# A minibinder against a Rhodobacterales nucleoside-diphosphate kinase

Target sequence: MQLTKTRTRVGKRAPKVVINEAHIARFELLADAAWARFPELSDRLVDELSRARIVAPKKLPAKVVDIGRLVTYRDDTTGEEHSVTPVFPEDADISKGLVSLMTPLGVALLGLAEGARFYWDARDGTRRPLTVIRVAPPETDAPGAPSL

Starting binder, 94 residues: EEKYKLTLTVPEDTSDEKVDMLEEFFEKIALDYLKNADFGPPKFKKRRLGSRRFEIEFGKFRFTAYIRRKGNELIFRLIDEDNDPYLLRILRLQ

Structure prediction before any mutation:
Amino acid sequence: MQLTKTRTRVGKRAPKVVINEAHIARFELLADAAWARFPELSDRLVDELSRARIVAPKKLPAKVVDIGRLVTYRDDTTGEEHSVTPVFPEDADISKGLVSLMTPLGVALLGLAEGARFYWDARDGTRRPLTVIRVAPPETDAPGAPSL
Amino acid sequence: EEKYKLTLTVPEDTSDEKVDMLEEFFEKIALDYLKNADFGPPKFKKRRLGSRRFEIEFGKFRFTAYIRRKGNELIFRLIDEDNDPYLLRILRLQ
Repeated sequence: MQLTKTRTRVGKRAPKVVINEAHIARFELLADAAWARFPELSDRLVDELSRARIVAPKKLPAKVVDIGRLVTYRDDTTGEEHSVTPVFPEDADISKGLVSLMTPLGVALLGLAEGARFYWDARDGTRRPLTVIRVAPPETDAPGAPSL
Repeated sequence: EEKYKLTLTVPEDTSDEKVDMLEEFFEKIALDYLKNADFGPPKFKKRRLGSRRFEIEFGKFRFTAYIRRKGNELIFRLIDEDNDPYLLRILRLQ
């Protein structure tokens, strides 16, 4: 048996994300289900979950992206703003702005606070710089939103 | 003969003492994973927090860990009490 050992030192990653404990088990199941067909997305979600601060639902800051919250973000290259509501995959409806968590955009937004900058890998391989502008509470009839 | 690669990725400000202890800890687990040693696996304290999420103690260190297999690779993503991330990987090269 041969065992080669390597040590690598890296700068700390930012920003830190904050994730609602109520959703952790479901996020883990979604990552597992995505592994076979969408391994890069699955790895991205696991990476976000591994570095996240997990908080009880009542301690989740109001200005942090979570399932059911309306998110406005800006493409920092064009200045264009877009609004989406991240939801679980079964609740997705693009015509209503309800975007599945299990998309590159959904995973990238999860757990970010207002003002956070993040990068989204576009289909053409370019990495787009984005900024979270506003996080608002869900509409009372929004599908998939948890009871307050 | 089987070949393995053990990789530790740690924050740049991690003390050499902490890196040495993390390496020793992970190597013991890796030997258990790879060989089913006659003495059984090294014991470490862990508590399941989710389907792949655990609280792990080894010596004086406590971590939240995500443990994942990806083919011939075992991956530990650790977060220490200061919320600093660590990545420990072992890959079977065969």

The site on the kinase had two parts. Its N-terminal strand paired with the binder's first strand, while target Lys5, Arg7 and Arg9 met acidic residues on the binder's first helix. Its helical face, including Glu28, Asp32, Val46, Leu49 and Ser50, lay against the binder's sheet.

All structures and binding effects described here came from prediction, not laboratory testing. Each mutant of the binder was compared with the baseline, the best design up to that point.

## The helical face

For the binder carrying Arg53Phe, predicted association was on par with the baseline, and the change was set aside. On the third strand, arginine had formed a salt bridge with target Glu28; phenylalanine instead packed against Glu28, Val46, Leu49 and Ser50. Binder Arg48 took over the bridge, suggesting an even exchange.

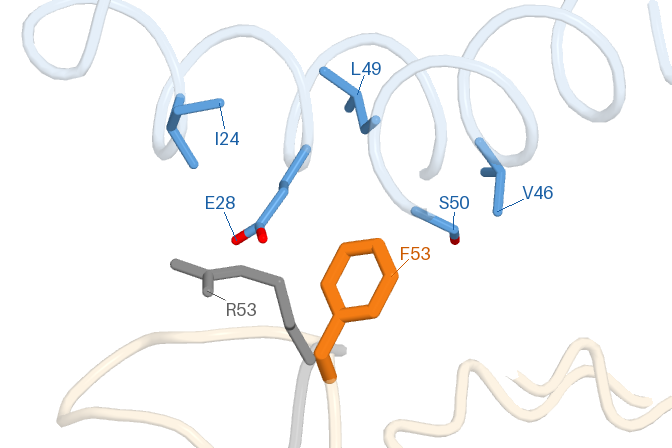
Arg53Phe, with the old side chain gray, the new one orange, and target Ile24, Glu28, Val46, Leu49 and Ser50 blue. Each close-up shows one of several predicted models, with close polar atoms joined by dashes; only those that persist from model to model count as bonds in the text.

When the binder acquired Ile79Thr, the modelled complex was more stable, and this mutant became the baseline. Isoleucine on the fifth strand had rested against target Ser50 and Arg51. Threonine hydrogen-bonded to the Ser50 backbone, so its hydroxyl probably suited an exposed polar group that hydrocarbon could not satisfy.

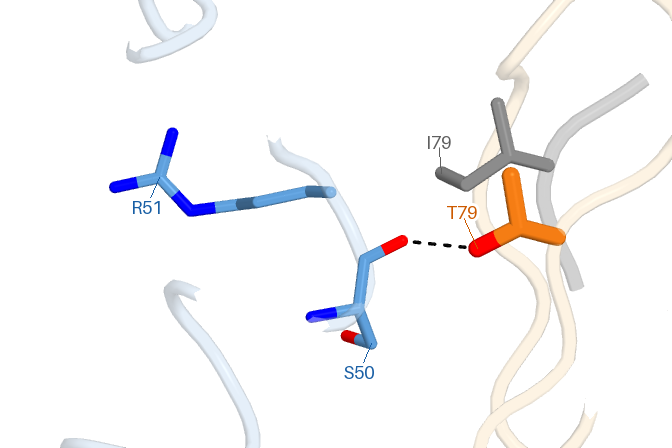
Ile79Thr beside target Ser50 and Arg51.

## The paired strand and its surroundings

Predicted binding by the Glu1Met+Glu2Lys+Leu8Val mutant trailed the baseline by far, and it was discarded. Binder Glu1 had only grazed the target's N-terminus, while Glu2 and Leu8 had paired through their backbones with target Gln2, Thr6 and Thr8. The mutant could not be placed reliably, leaving the cause unresolved.

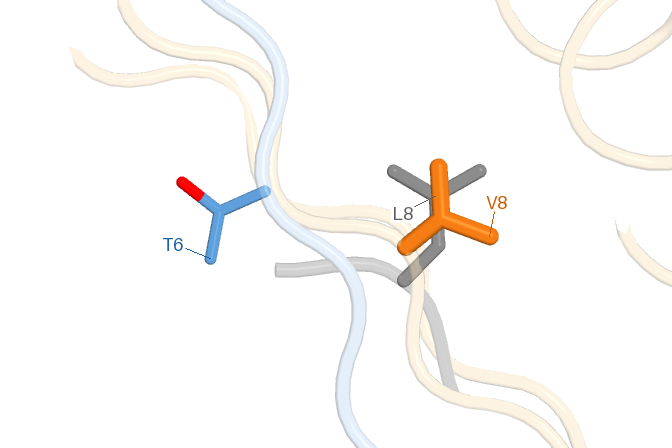
Leu8Val beside target Thr6.

Glu27Leu+Tyr66Phe likely disfavored complex formation in the model and was not kept. On the binder's first helix, Leu27 still touched target Leu3 but lost the salt bridge to Lys5. On its fourth strand, Phe66 retained most of the tyrosine's packing but lost the hydrogen bond to target Glu28. Either missing polar interaction could have mattered.

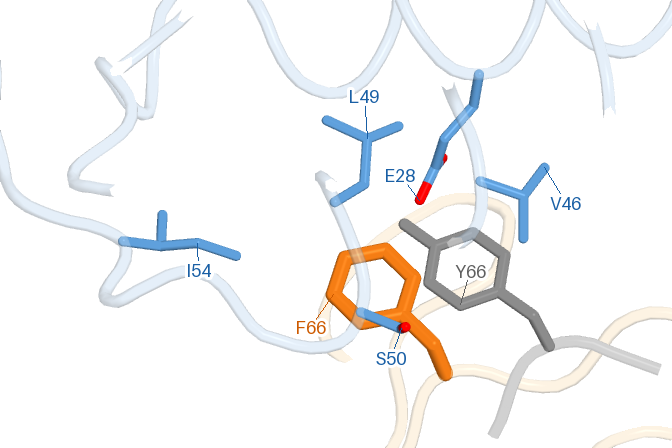
Tyr66Phe among target Glu28, Val46, Leu49, Ser50 and Ile54.

With Lys5Gln+Ser51Lys+Asn83Gly, computed affinity decreased, so the baseline stood. Binder positions 5 and 83 made only glancing contacts before and after. The new loop lysine formed a salt bridge with target Asp32 and a backbone hydrogen bond to Glu28, but binder Arg68 and Arg69 lost hydrogen bonds elsewhere. No single change could be blamed.

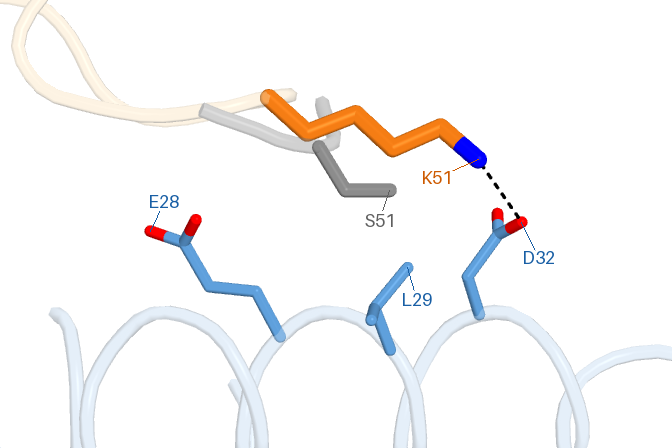
Ser51Lys near target Glu28, Leu29 and Asp32.

For the binder carrying Leu8Phe+Glu12Asp+Arg68Tyr, modelled association was level with the baseline, which was retained. Phe8 kept the strand pairing and added packing against target Lys5 and Arg7. Asp12 lost a backbone hydrogen bond to target Arg9, and Tyr68 gave up bonds to target Ala31 and Ser42 and contact with Trp35. Gains and losses may have cancelled.

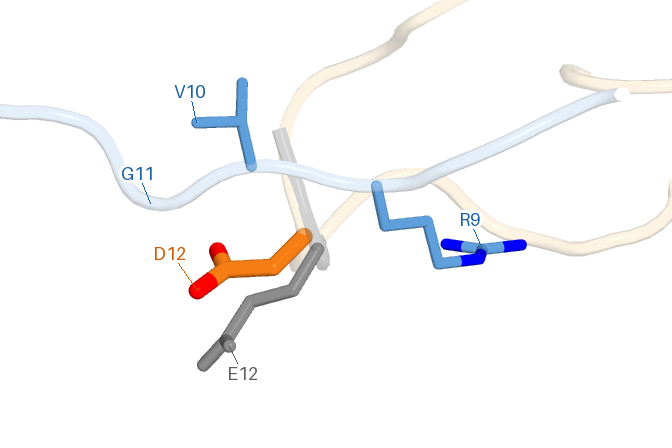
Glu12Asp near target Arg9, Val10 and Gly11, with the old binder superimposed on the new pose.

## The basic strand and the acidic patch

Once the binder acquired Asp16Glu+Arg53Phe, the complex was predicted to be more stable, and both changes entered the baseline. On the first helix, aspartate had paired with target Arg9 alone; the longer glutamate reached Arg7 as well. Phe53 again covered the patch around target Val46 and Leu49, with binder Arg48 bridging to Glu28. Arg53Phe had been neutral alone, which pointed toward Glu16, although the background now also contained Thr79.

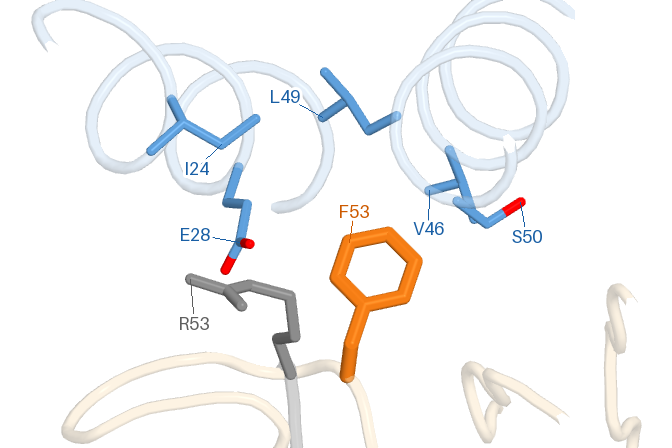
Arg53Phe against target Ile24, Glu28, Val46, Leu49 and Ser50.

Computed binding by the Ser51Thr mutant fell short of the baseline, and it was dropped. The loop serine had hydrogen-bonded to target Glu28, which threonine merely brushed. Binder Arg48 also lost its bridge to Glu28. Branching close to the backbone may have disturbed how this loop met the target.

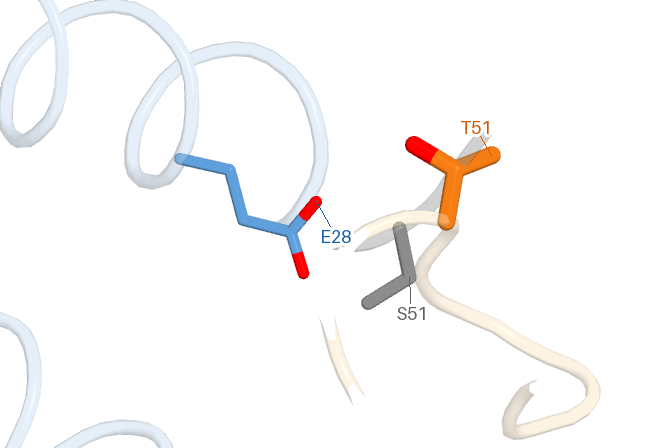
Ser51Thr beside target Glu28.

Leu6Met+Pro11Leu likely left complex formation unaffected, by prediction, and was not adopted. Both changes lay on the first strand. Met6 preserved the backbone pairing and contact with target Leu3 while adding Lys5. Leu11, replacing a proline with little contact, touched target Arg13 and made a backbone hydrogen bond to Arg9. These extra contacts brought no evident benefit.

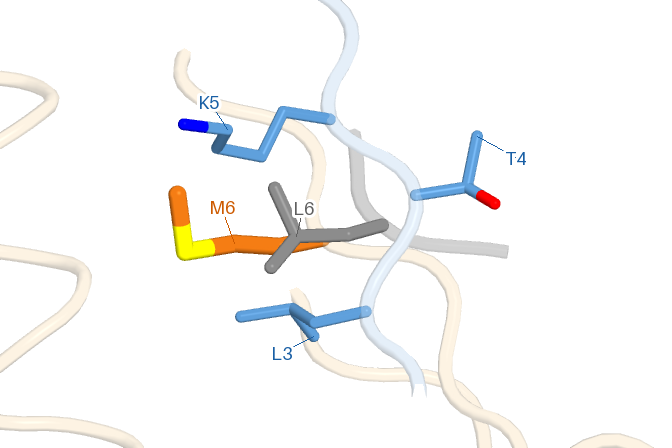
Leu6Met alongside target Leu3, Thr4 and Lys5.

## Charged contacts across the site

With Val19Ala+Arg68Leu+Arg77Gln, predicted affinity decreased sharply, and the mutant was rejected. Ala19 packed against target Arg7 as valine had. On the sheet, Leu68 lost the arginine's contacts with target Trp35, Ser42 and Asp43, while Gln77 lost salt bridges to Asp43 and Asp47. Since an earlier mutant had tolerated tyrosine at 68, suspicion fell on losing Arg77, or both charges together.

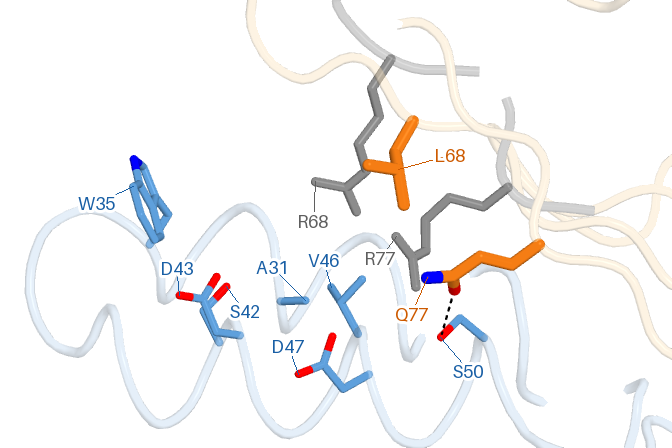
Arg68Leu+Arg77Gln near target Trp35, Ser42, Asp43, Asp47 and Ser50.

For the binder carrying Glu2Ile+Glu23Gln+Leu31Trp, modelled association was strongly disfavored, and the baseline remained. Ile2 kept the backbone pairing with target Gln2, and Trp31 extended the leucine's packing from target Met1 to Leu3. On the first helix, Gln23 traded salt bridges with target Lys5 and Arg7 for a neutral hydrogen bond to Arg7. Lost charge was a plausible cause, though the tryptophan's bulk could have contributed.

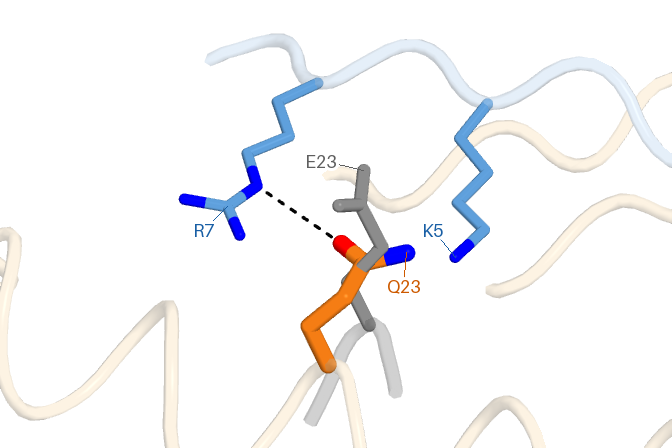
Glu23Gln facing target Lys5 and Arg7.

When the binder acquired Arg47Asp, the computed complex was far less stable, and the change was discarded. The second-strand arginine had hydrogen-bonded to the backbone of target Leu49, whereas aspartate found no lasting partner. Binder Arg77 also let go of target Asp43. A short acid could not donate that hydrogen bond and was probably unwelcome on this largely acidic face.

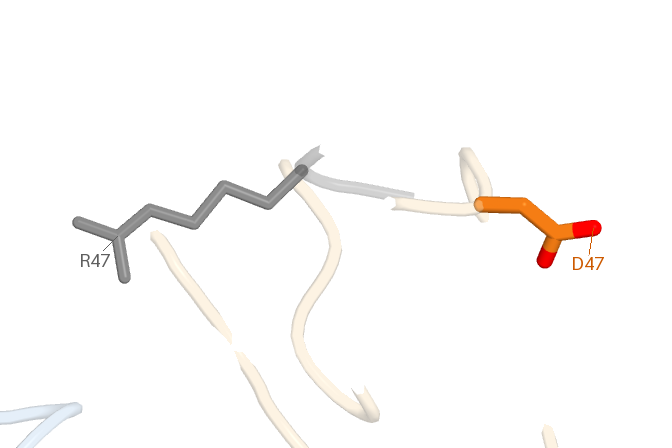
Arg47Asp, with the old binder superimposed on the new pose and no target residue near enough to show.

Predicted binding by the Pro11Leu mutant resembled that of the baseline, which stayed in place. Proline had scarcely touched the target; leucine packed against its Lys12 and Arg13. Neighboring binder Glu12 lost its backbone pairing with target Val10, perhaps offsetting the gain.

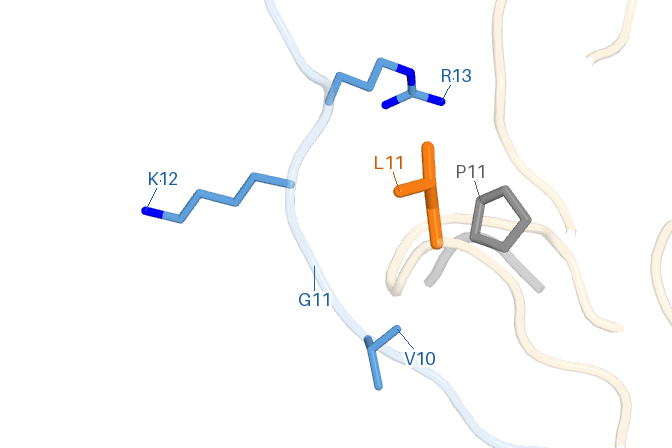
Pro11Leu near target Val10, Gly11, Lys12 and Arg13.

Glu1Met+Arg47Glu+Glu57Asp likely disfavored complex formation severely in the model and was rejected. Binder Glu1 had contacted target Met1, Arg47 had bonded to the target Leu49 backbone, and Glu57 had lacked a steady partner. No dependable pose emerged. Another acid at 47 fitted the Arg47Asp result, but Glu1Met had now appeared in both mutants that could not be placed.

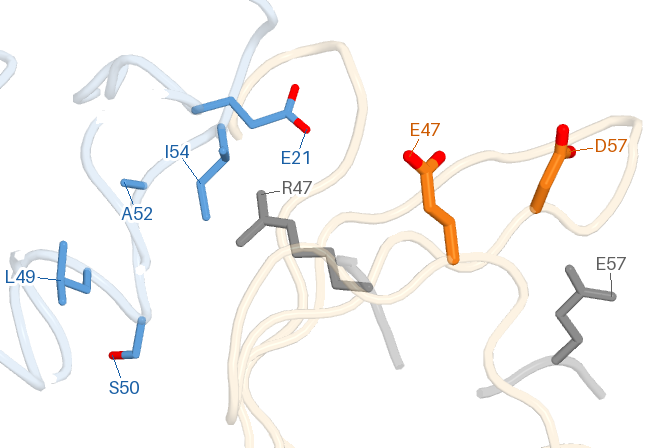
Arg47Glu+Glu57Asp near target Glu21, Leu49, Ser50, Ala52 and Ile54.

## Strands and loops at the rim

With Leu8Val+Ser51Lys+Asn83Gly, computed affinity increased, and all three changes joined the baseline. Val8 kept the pairing with target Thr6 and Thr8, and Gly83 gave up packing against target Arg51. Lys51 bridged to target Asp32, while binder Arg47 and Arg52 gained salt bridges to target Glu21 and Glu28. Better charge matching may have helped. Yet each change had appeared in a poorer mutant, so their value apparently depended on context.

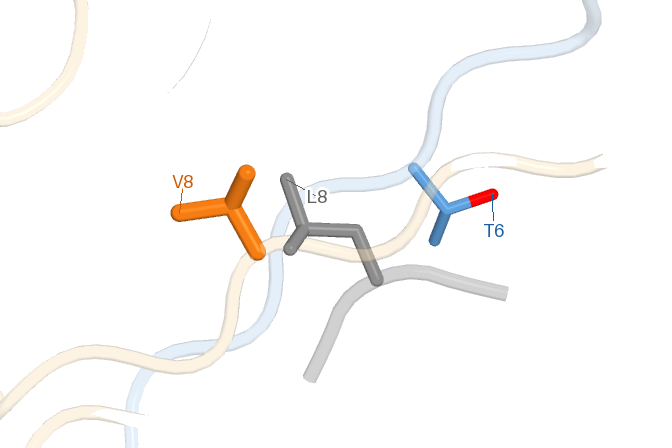
Leu8Val next to target Thr6.

For the binder carrying Pro11Leu+Val19Ala+Thr64Ser, predicted association was favored over the baseline, and the mutant was adopted. Leu11 exchanged packing against target Lys12 for a backbone hydrogen bond to Arg9, and Ala19 stayed against target Arg7. On the fourth strand, threonine had only packed against target Ile54; serine also bonded to its backbone and touched target Arg53. Pro11Leu had been neutral alone, making Ser64 a plausible but unproven contributor.

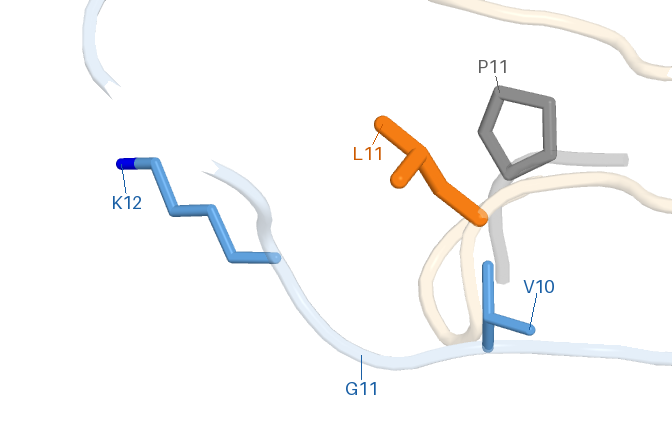
Pro11Leu near target Val10, Gly11 and Lys12.

## The interface as a whole

This last mutant was the best overall. It had a confidently modelled interface and was predicted to bind far better than the starting design.

Final binder: EEKYKLTVTVLEDTSEEKADMLEEFFEKIALDYLKNADFGPPKFKKRRLGKRFFEIEFGKFRFSAYIRRKGNELIFRLTDEDGDPYLLRILRLQ

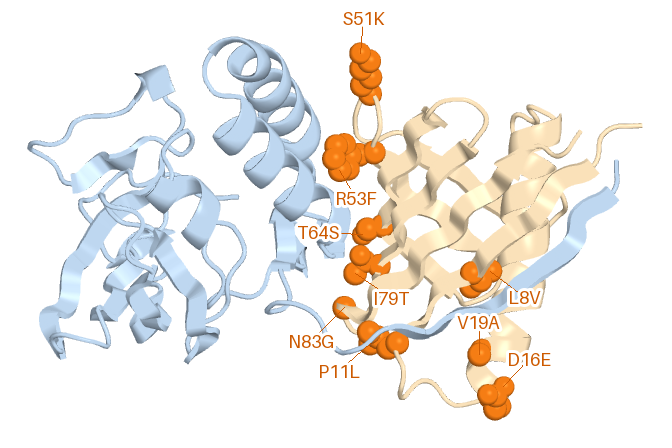
The final complex, with the target pale blue, the binder pale orange, and side chains that differ from the start as orange spheres.

Along the target's N-terminal strand, the predictions favored continuous backbone pairing through binder positions 2, 4, 6, 8 and 10, with some freedom of side chain at 6 and 8. Beside it, they favored acids at binder positions 16, 20, 23 and 27 to meet target Lys5, Arg7 and Arg9.

On the helical face, they favored positive side chains at binder positions 47, 52 and 77, and in some settings 51, opposite target Glu21, Glu28, Asp32 and Asp47. Phenylalanine at 53 fitted the nonpolar patch around target Ile24 and Leu49. Small hydroxyl side chains at 79, and less certainly 64, suited the exposed target backbone from Ser50 to Ile54.

The clearest things to avoid were an acid at binder position 47 and threonine at 51. Combinations that neutralized binder Glu23, Glu27 or Arg77 also fared poorly in the predictions, as did those containing Glu1Met.